# Editing a nanobody against an ABC transporter ATP-binding protein

The target is an ABC transporter ATP-binding protein from unclassified Oxalobacteraceae.

Target sequence, possibly a single domain: MLLLDEPLSALDAKVRERLRQELRNLQRKLGITTIMVTHDQDEAMEIADTVVVMSQGRIEQRGSAEQIYRNPASRFVADFVGRANWLPLQRDTDGRATLSGLPLDMSLPSEQTMLFCRPEDVRIETQWHAGATSMMAVVDAVEFHRGIRRATLSLCVDRTLSIFADVGPNDAGYDSLEAGRRVPLTLLPDKVRLFARPAQ

Starting nanobody, numbered sequentially along the chain: QVQLVESGGGLVQAGGSLRLSCAASGFISKDAAIAWYRQAPGKEREWVAAINRGYGYTKYADSVKGRFTISRDNAKNTVYLQMNSLKPEDTAVYYCYVNQRGEYWGQGTQVTVSA

The predicted pose of the binder on its target:
Amino acid sequence: MLLLDEPLSALDAKVRERLRQELRNLQRKLGITTIMVTHDQDEAMEIADTVVVMSQGRIEQRGSAEQIYRNPASRFVADFVGRANWLPLQRDTDGRATLSGLPLDMSLPSEQTMLFCRPEDVRIETQWHAGATSMMAVVDAVEFHRGIRRATLSLCVDRTLSIFADVGPNDAGYDSLEAGRRVPLTLLPDKVRLFARPAQ
Amino acid sequence: QVQLVESGGGLVQAGGSLRLSCAASGFISKDAAIAWYRQAPGKEREWVAAINRGYGYTKYADSVKGRFTISRDNAKNTVYLQMNSLKPEDTAVYYCYVNQRGEYWGQGTQVTVSA
């Protein structure tokens, strides 16, 4: 059994990336059970067969990288393994979910429900469409990162509520992302998760 | 559809107060958020405050926090902006705004704060 304690932490990013692949290839060739401890989520999510997310000596979640990324067990896990949107929902007088007074096409199971979604699951529209899930937002900032645009937006009705969107160059809204521009956005219902207030 | 009508603007001395009203008519969800924006001459519209009726949800821009208070009278379907300790830089046309099945703006009400 091989135990590695932050084995790549002293290396620059380019060397680290190459050695992650070489370490994975060597481990596969030798078949040695290997446990690696790291604070770098890219290392854990890229090379491990099983990822264990820990906090304060407790296992928060265990599973494949994809399972943990798509279905995080808690807000802590979600925020640790990637970027996330956490949007507070309110229940209207008819029991439906609203976000800052904007109705969503879903029922709300409790009053303290948060909406979770990944930035890549926020759709930026090129034109406003009459629809229950569409909302107007202002692009506050745009970053280019490894072939995609990372946008920070705020709702036009509530500029204190921020939403993050990761938009690829082939997505319809890519060219609309310019700081100060008003754009429609849509939260995809099949890509969002509802979280009650975390246990503890 | 939705109509928004602002009123209550005027001329006031610095340090003074005004209360703006936004009367909403047409089909608006009872839980819809309503916001105030303002536009100074030659500048872009600036978000000021927002209110959501059902959940005590009020938010303010940093430039007006502590001086402005947004409130709602559900019986009159009206939103108010109480503006205290007014400064010359608060001079602008004030608009109310709703985003529900589209964007709706009022015609605006002028607020002028003299030194």

All structures here are computed, so every effect on binding is a prediction rather than a measurement.

## Round 1: Ala33Ser

Owing to Ala33Ser, the complex is predicted to weaken sharply. In the parent sequence, here the starting nanobody, Ala33 of CDR1 rests against the target's Val157. Serine adds a polar hydroxyl, which may be costly beside a hydrophobic side chain unless it finds a hydrogen-bond partner. The variant has no reliable pose in which to check this, and the edit is set aside.

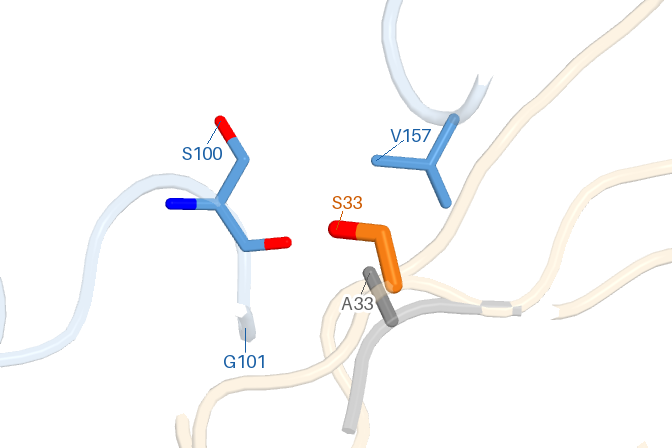
Ala33Ser overlaid on the parent's pose near target Ser100, Gly101 and Val157, with the old side chain gray, the new one orange and target residues blue. Dashes in these pictures mark polar contacts in a single prediction; only those that persist from model to model count as bonds in the text.

## Round 2: Gly102Phe

The Gly102Phe variant falls far below the parent sequence in predicted binding. The binder's Gly102, in CDR3, only grazes the target's Trp128. An aromatic ring could in principle stack against tryptophan, but no dependable binding arrangement emerges. The loop may need glycine's small size or backbone freedom, and glycine stays.

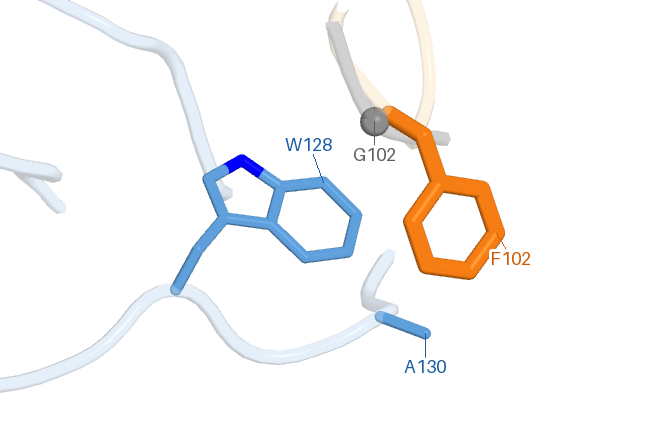
Gly102Phe overlaid on the parent's pose, with target Trp128 and Ala130.

## Round 3: Ala50His

With Ala50His introduced, the binder's predicted affinity for the target drops steeply. Ala50 of CDR2 lies just within reach of the target's Val157. The variant cannot be placed with confidence, so the cause is uncertain, but a polar imidazole ring plausibly crowds a space that suits a methyl group. Alanine is retained.

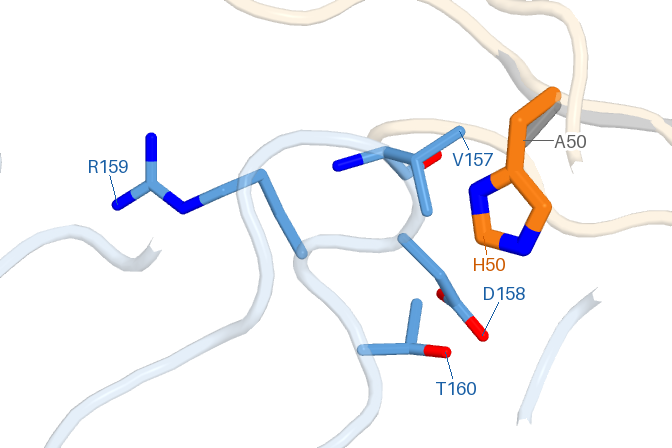
Ala50His overlaid on the parent's pose, with target Val157, Asp158, Arg159 and Thr160.

## Round 4: Arg101Lys

Judged against the parent sequence, the Arg101Lys variant's modeled hold on the target is much looser. The binder's Arg101, in CDR3, makes only glancing contact with the target's Trp128. Lysine preserves the positive charge while giving up the flat guanidinium group, yet the variant has no trustworthy pose. So faint a contact does not explain so large a loss. The edit is discarded.

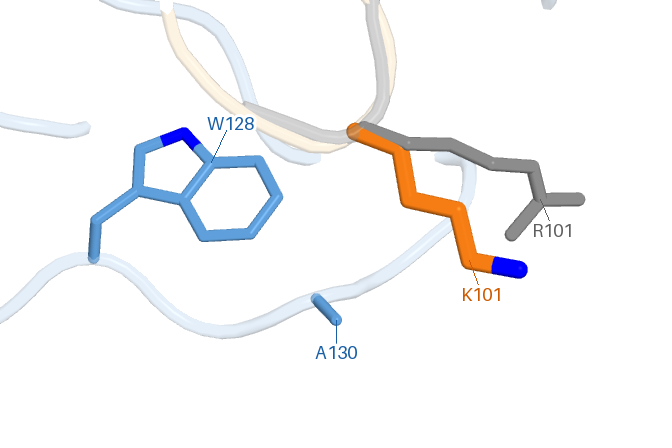
Arg101Lys overlaid on the parent's pose, with target Trp128 and Ala130.

## Round 5: Ala32Asp

Ala32Asp produces far weaker predicted binding than the parent sequence. Ala32 of CDR1 brushes the target's Gly101, and with aspartate in its place the complex has no well-defined geometry. A carboxylate is expensive to strip of water, and it may find nothing here to compensate. Alanine remains.

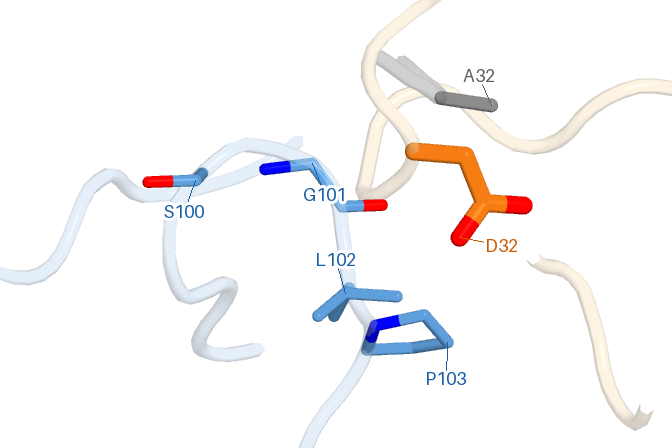
Ala32Asp overlaid on the parent's pose, with target Ser100, Gly101, Leu102 and Pro103.

## Round 6: Asn99Asp

Following Asn99Asp, predicted affinity increases over that of the parent sequence. Asn99 of CDR3 lies against the target's Met136 and hydrogen-bonds to its backbone, and aspartate does both as well. The two side chains are nearly the same shape, but aspartate carries a negative charge. That charge might strengthen the hydrogen bond or steady the loop, although the unchanged contacts cannot show why it helps. This variant becomes the parent sequence.

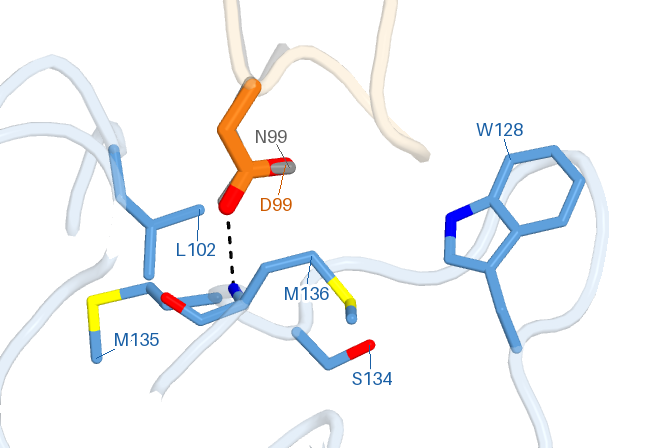
Asn99Asp with target Leu102, Trp128, Ser134, Met135 and Met136.

## Round 7: Ala35Trp

Ala35Trp is expected to weaken the complex severely. Ala35, at the end of CDR1, sets its methyl group against the target's Val157. Tryptophan is also hydrophobic but far larger, and the variant yields no credible pose. The likely reading is that the two surfaces meet too closely here to admit an indole ring. The edit is dropped.

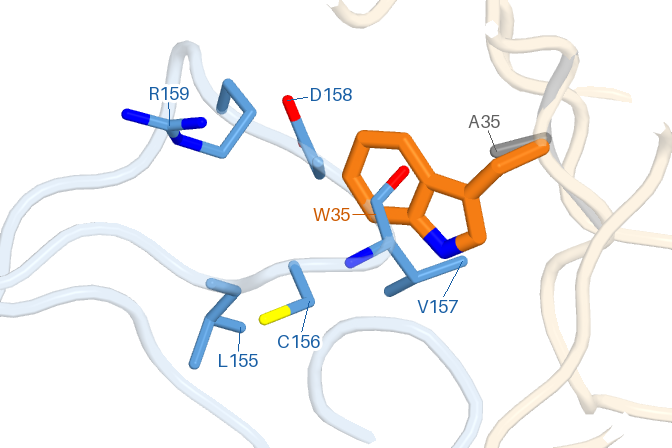
Ala35Trp overlaid on the parent's pose, with target Leu155, Cys156, Val157, Asp158 and Arg159.

## Round 8: Ala33Ser

Ala33Ser, now made alongside Asp99, outperforms the parent sequence in predicted binding. The binder's residue 33 exchanges alanine's contact with the target's Val157 for a hydrogen bond to the backbone of the target's Ser100. Serine can supply such a bond while adding very little bulk.

The same edit carries a heavy predicted penalty in round 1, and the two backgrounds differ only at binder position 99. Perhaps Asp99 settles the complex in a way that lets the hydroxyl find its partner. An edit's value can thus depend on the rest of the sequence. The parent sequence now carries both Ser33 and Asp99.

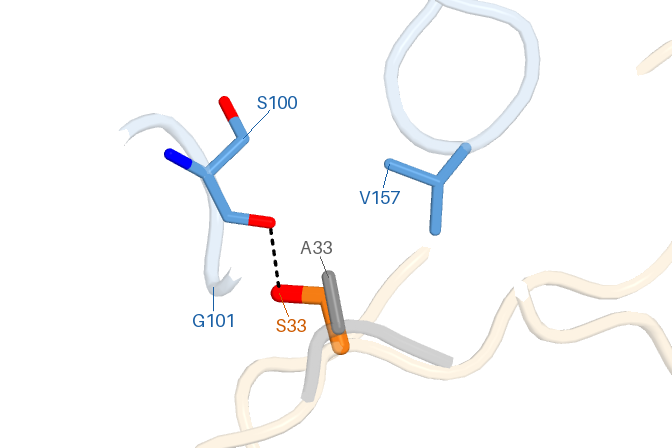
Ala33Ser with target Ser100, Gly101 and Val157.

## Round 9: Tyr57Gln

With Tyr57Gln introduced, predicted affinity holds about steady. In the current parent sequence, Tyr57 of CDR2 leans on the target's Gln90 and hydrogen-bonds to it, whereas glutamine scarcely reaches that residue. Meanwhile, the binder's Tyr55 gains a hydrogen bond to Gln90, and its Lys30 comes to rest on the target's Thr93. These contacts may offset the loss. With no clear gain, tyrosine stays.

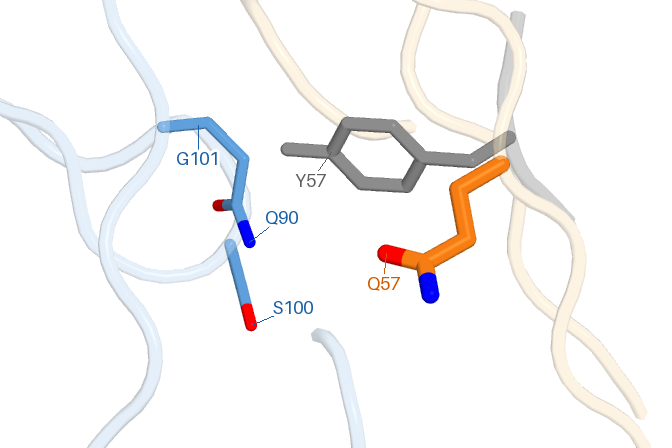
Tyr57Gln with target Gln90, Ser100 and Gly101.

## Round 10: Ser33Arg

Relative to the parent sequence, the Ser33Arg variant's predicted grip on the target is far looser. Arginine gives up serine's hydrogen bond to the backbone of the target's Ser100. Instead it lies against the target's Ser100 and Val157 and forms a salt bridge with Asp158. Elsewhere, the binder's Asp99 loses contact with the target's Leu102. The long side chain may disturb the surrounding fit by more than its salt bridge repays. Serine is kept.

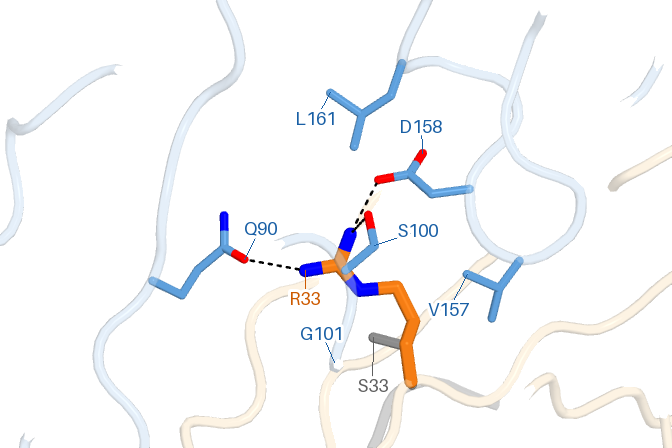
Ser33Arg with target Gln90, Ser100, Gly101, Val157, Asp158 and Leu161.

## Round 11: Glu103Lys

Glu103Lys produces much weaker modeled binding than the parent sequence. The binder's Glu103, in CDR3, rests on the target's Met136 and, in this parent, forms a salt bridge with the target's Arg182. The lysine variant has no reliable pose. Reversing the charge would replace an attraction with a repulsion, which probably accounts for the loss. Glutamate remains.

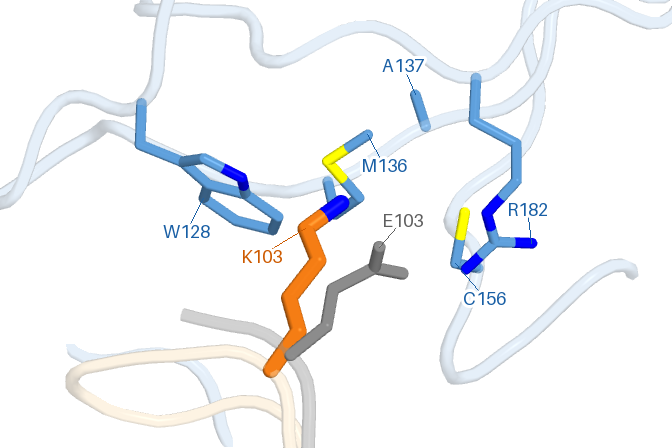
Glu103Lys overlaid on the parent's pose, with target Trp128, Met136, Ala137, Cys156 and Arg182.

## Round 12: Tyr57Thr

After Tyr57Thr, predicted affinity stays close to that of the parent sequence. The shorter threonine loses tyrosine's packing and hydrogen bond with the target's Gln90 and makes no lasting contact of its own. Elsewhere, the binder's Lys59 hydrogen-bonds to the target's Thr160, while the binder's Arg101 meets the target's Pro103 and forms a salt bridge with its Asp105. As in round 9, other residues appear able to make up for the ring. The edit is not carried forward.

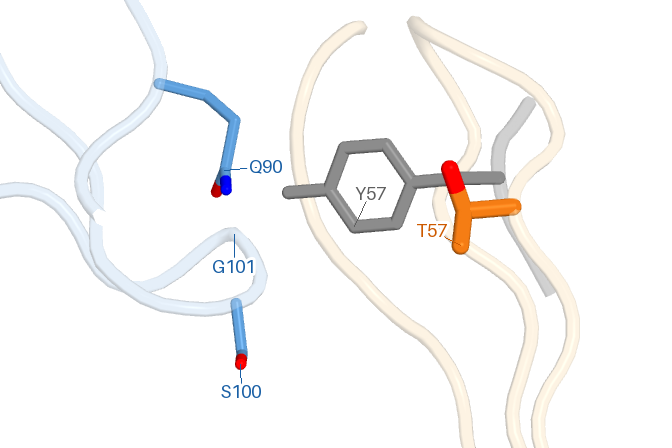
Tyr57Thr with target Gln90, Ser100 and Gly101.

## Round 13: Gly102Asp

Owing to Gly102Asp, the modeled complex weakens greatly. The light touch of the binder's Gly102 on the target's Trp128 disappears, aspartate finds no steady partner, and the binder shifts. Its Ala35 leaves the target's Val157, and its Asp31 and Trp47 lose their hydrogen bonds to the backbones of the target's Thr93 and Val157, respectively.

Since both an aromatic and an acidic replacement fare poorly, glycine probably matters for the shape of CDR3 more than for direct contact. It is retained.

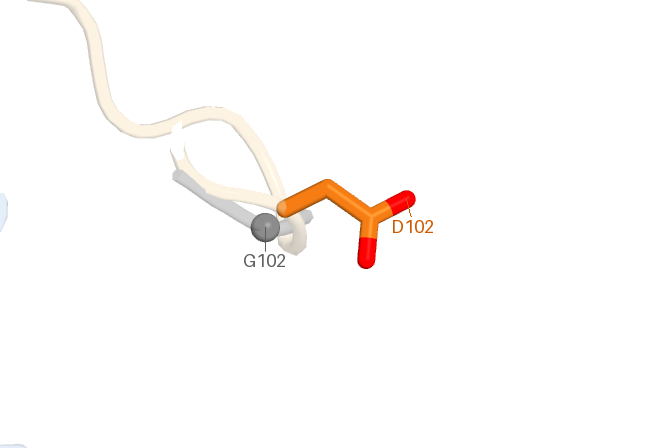
Gly102Asp with the old binder overlaid on the new pose, where no target residue is near enough to be drawn.

## Round 14: Asp99Ala

The Asp99Ala variant ranks far below the parent sequence in predicted binding. The binder's Asp99 nestles against the target's Leu102 and Met136 and hydrogen-bonds to the Met136 backbone. Alanine maintains none of these contacts. Together with round 6, this suggests that the position needs a polar group long enough to reach that backbone, which asparagine and aspartate both provide. Aspartate stays.

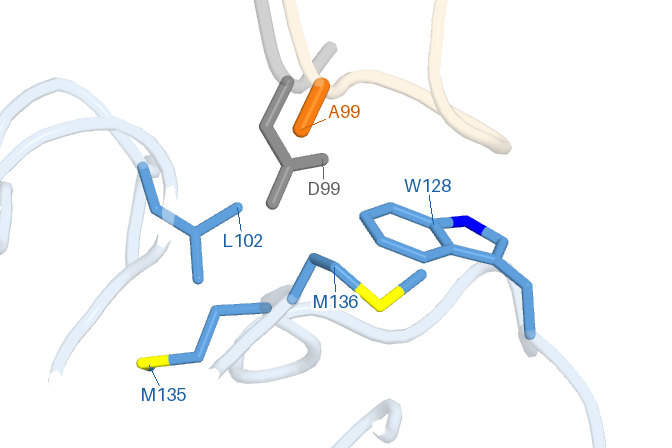
Asp99Ala with target Leu102, Trp128, Met135 and Met136.

## Round 15: Ile34Met

With Ile34Met introduced, predicted affinity is essentially unchanged. Both side chains at this CDR1 position only skim the target's Val157, and the one addition is a contact between the binder's Lys30 and the target's Thr93. Residue 34 usually points into a nanobody's core, which may be why a hydrophobic residue of similar size is tolerated. The parent sequence keeps isoleucine.

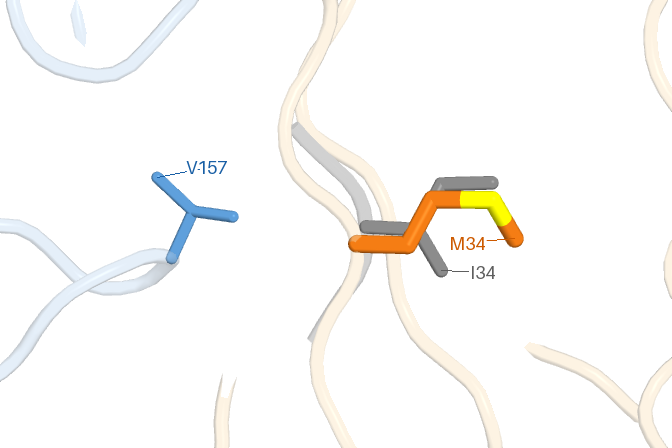
Ile34Met with target Val157.

## Round 16: Ala35Pro

Judged against the parent sequence, the Ala35Pro variant's hold on the target is predicted to be much weaker. Proline, like alanine, sits against the target's Val157, but the pose moves. The binder's Asp31 leaves the like-charged target Asp92, loses its hydrogen bond to the Thr93 backbone and settles on Gln90. The binder's Ser29 gains contact with the target's Gly101, and Ser33 forms a backbone-to-backbone hydrogen bond with the target's Ser100.

Proline restricts the backbone and lacks an amide hydrogen, so it may distort the local structure. With round 7, this points to a site sensitive to both bulk and backbone shape. The edit is not kept.

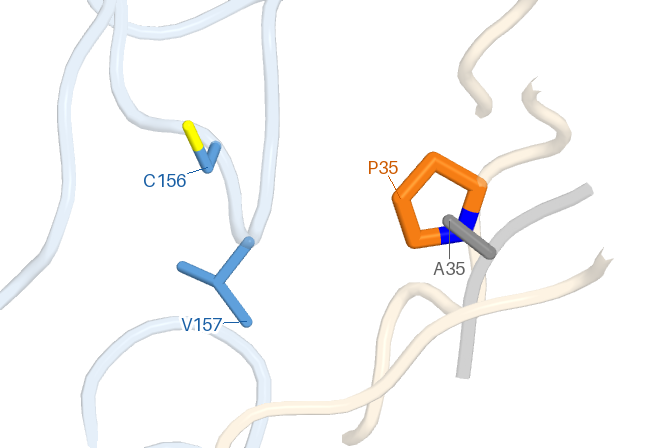
Ala35Pro with target Cys156 and Val157.

## The final design

The best design overall is the round 8 variant, carrying Ala33Ser and Asn99Asp. It is predicted to bind far better than the starting nanobody, and its interface is modeled with confidence.

Final sequence: QVQLVESGGGLVQAGGSLRLSCAASGFISKDASIAWYRQAPGKEREWVAAINRGYGYTKYADSVKGRFTISRDNAKNTVYLQMNSLKPEDTAVYYCYVDQRGEYWGQGTQVTVSA

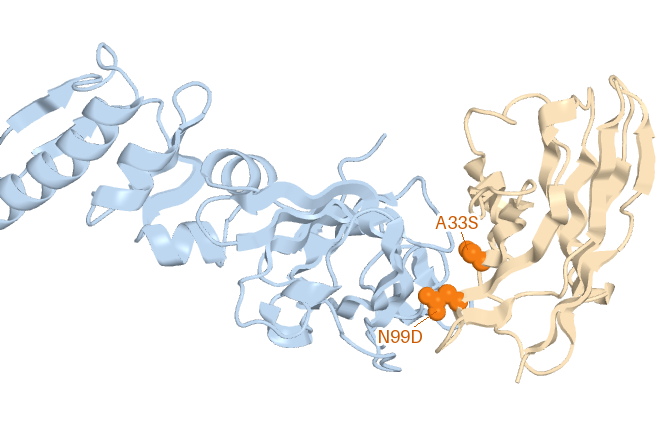
The whole final complex, with the target pale blue, the binder pale orange and the side chains that differ from the start as orange spheres.

## What this target wants from a binder

The predictions favor a close fit around the target's Cys156–Thr160 loop. The binder's Tyr37 and Trp47 hydrogen-bond to its backbone, while Trp47, Tyr97 and Ala35 pack against it. The three aromatic residues are never edited, so their importance is inferred from contacts alone. Nearby, alanine is preferred at binder positions 35 and 50.

Short polar side chains that reach the target's backbone are also favored: binder Asp99 at Met136 and, with Asp99 present, binder Ser33 at Ser100. An acidic residue at binder position 103 complements the target's Arg182. The binder's Lys30 and Asp31, also unedited, hydrogen-bond to the target's Thr93, and Lys30 pairs with its Asp94.

Binder positions 34 and 57 accept the replacements tried with little predicted change. The models argue against bulk at binder positions 33, 35 and 50, proline at 35, aspartate at 32, alanine at 99 and a positive charge at 103. They also favor leaving the binder's Arg101 and Gly102 in place, however little these residues touch the target.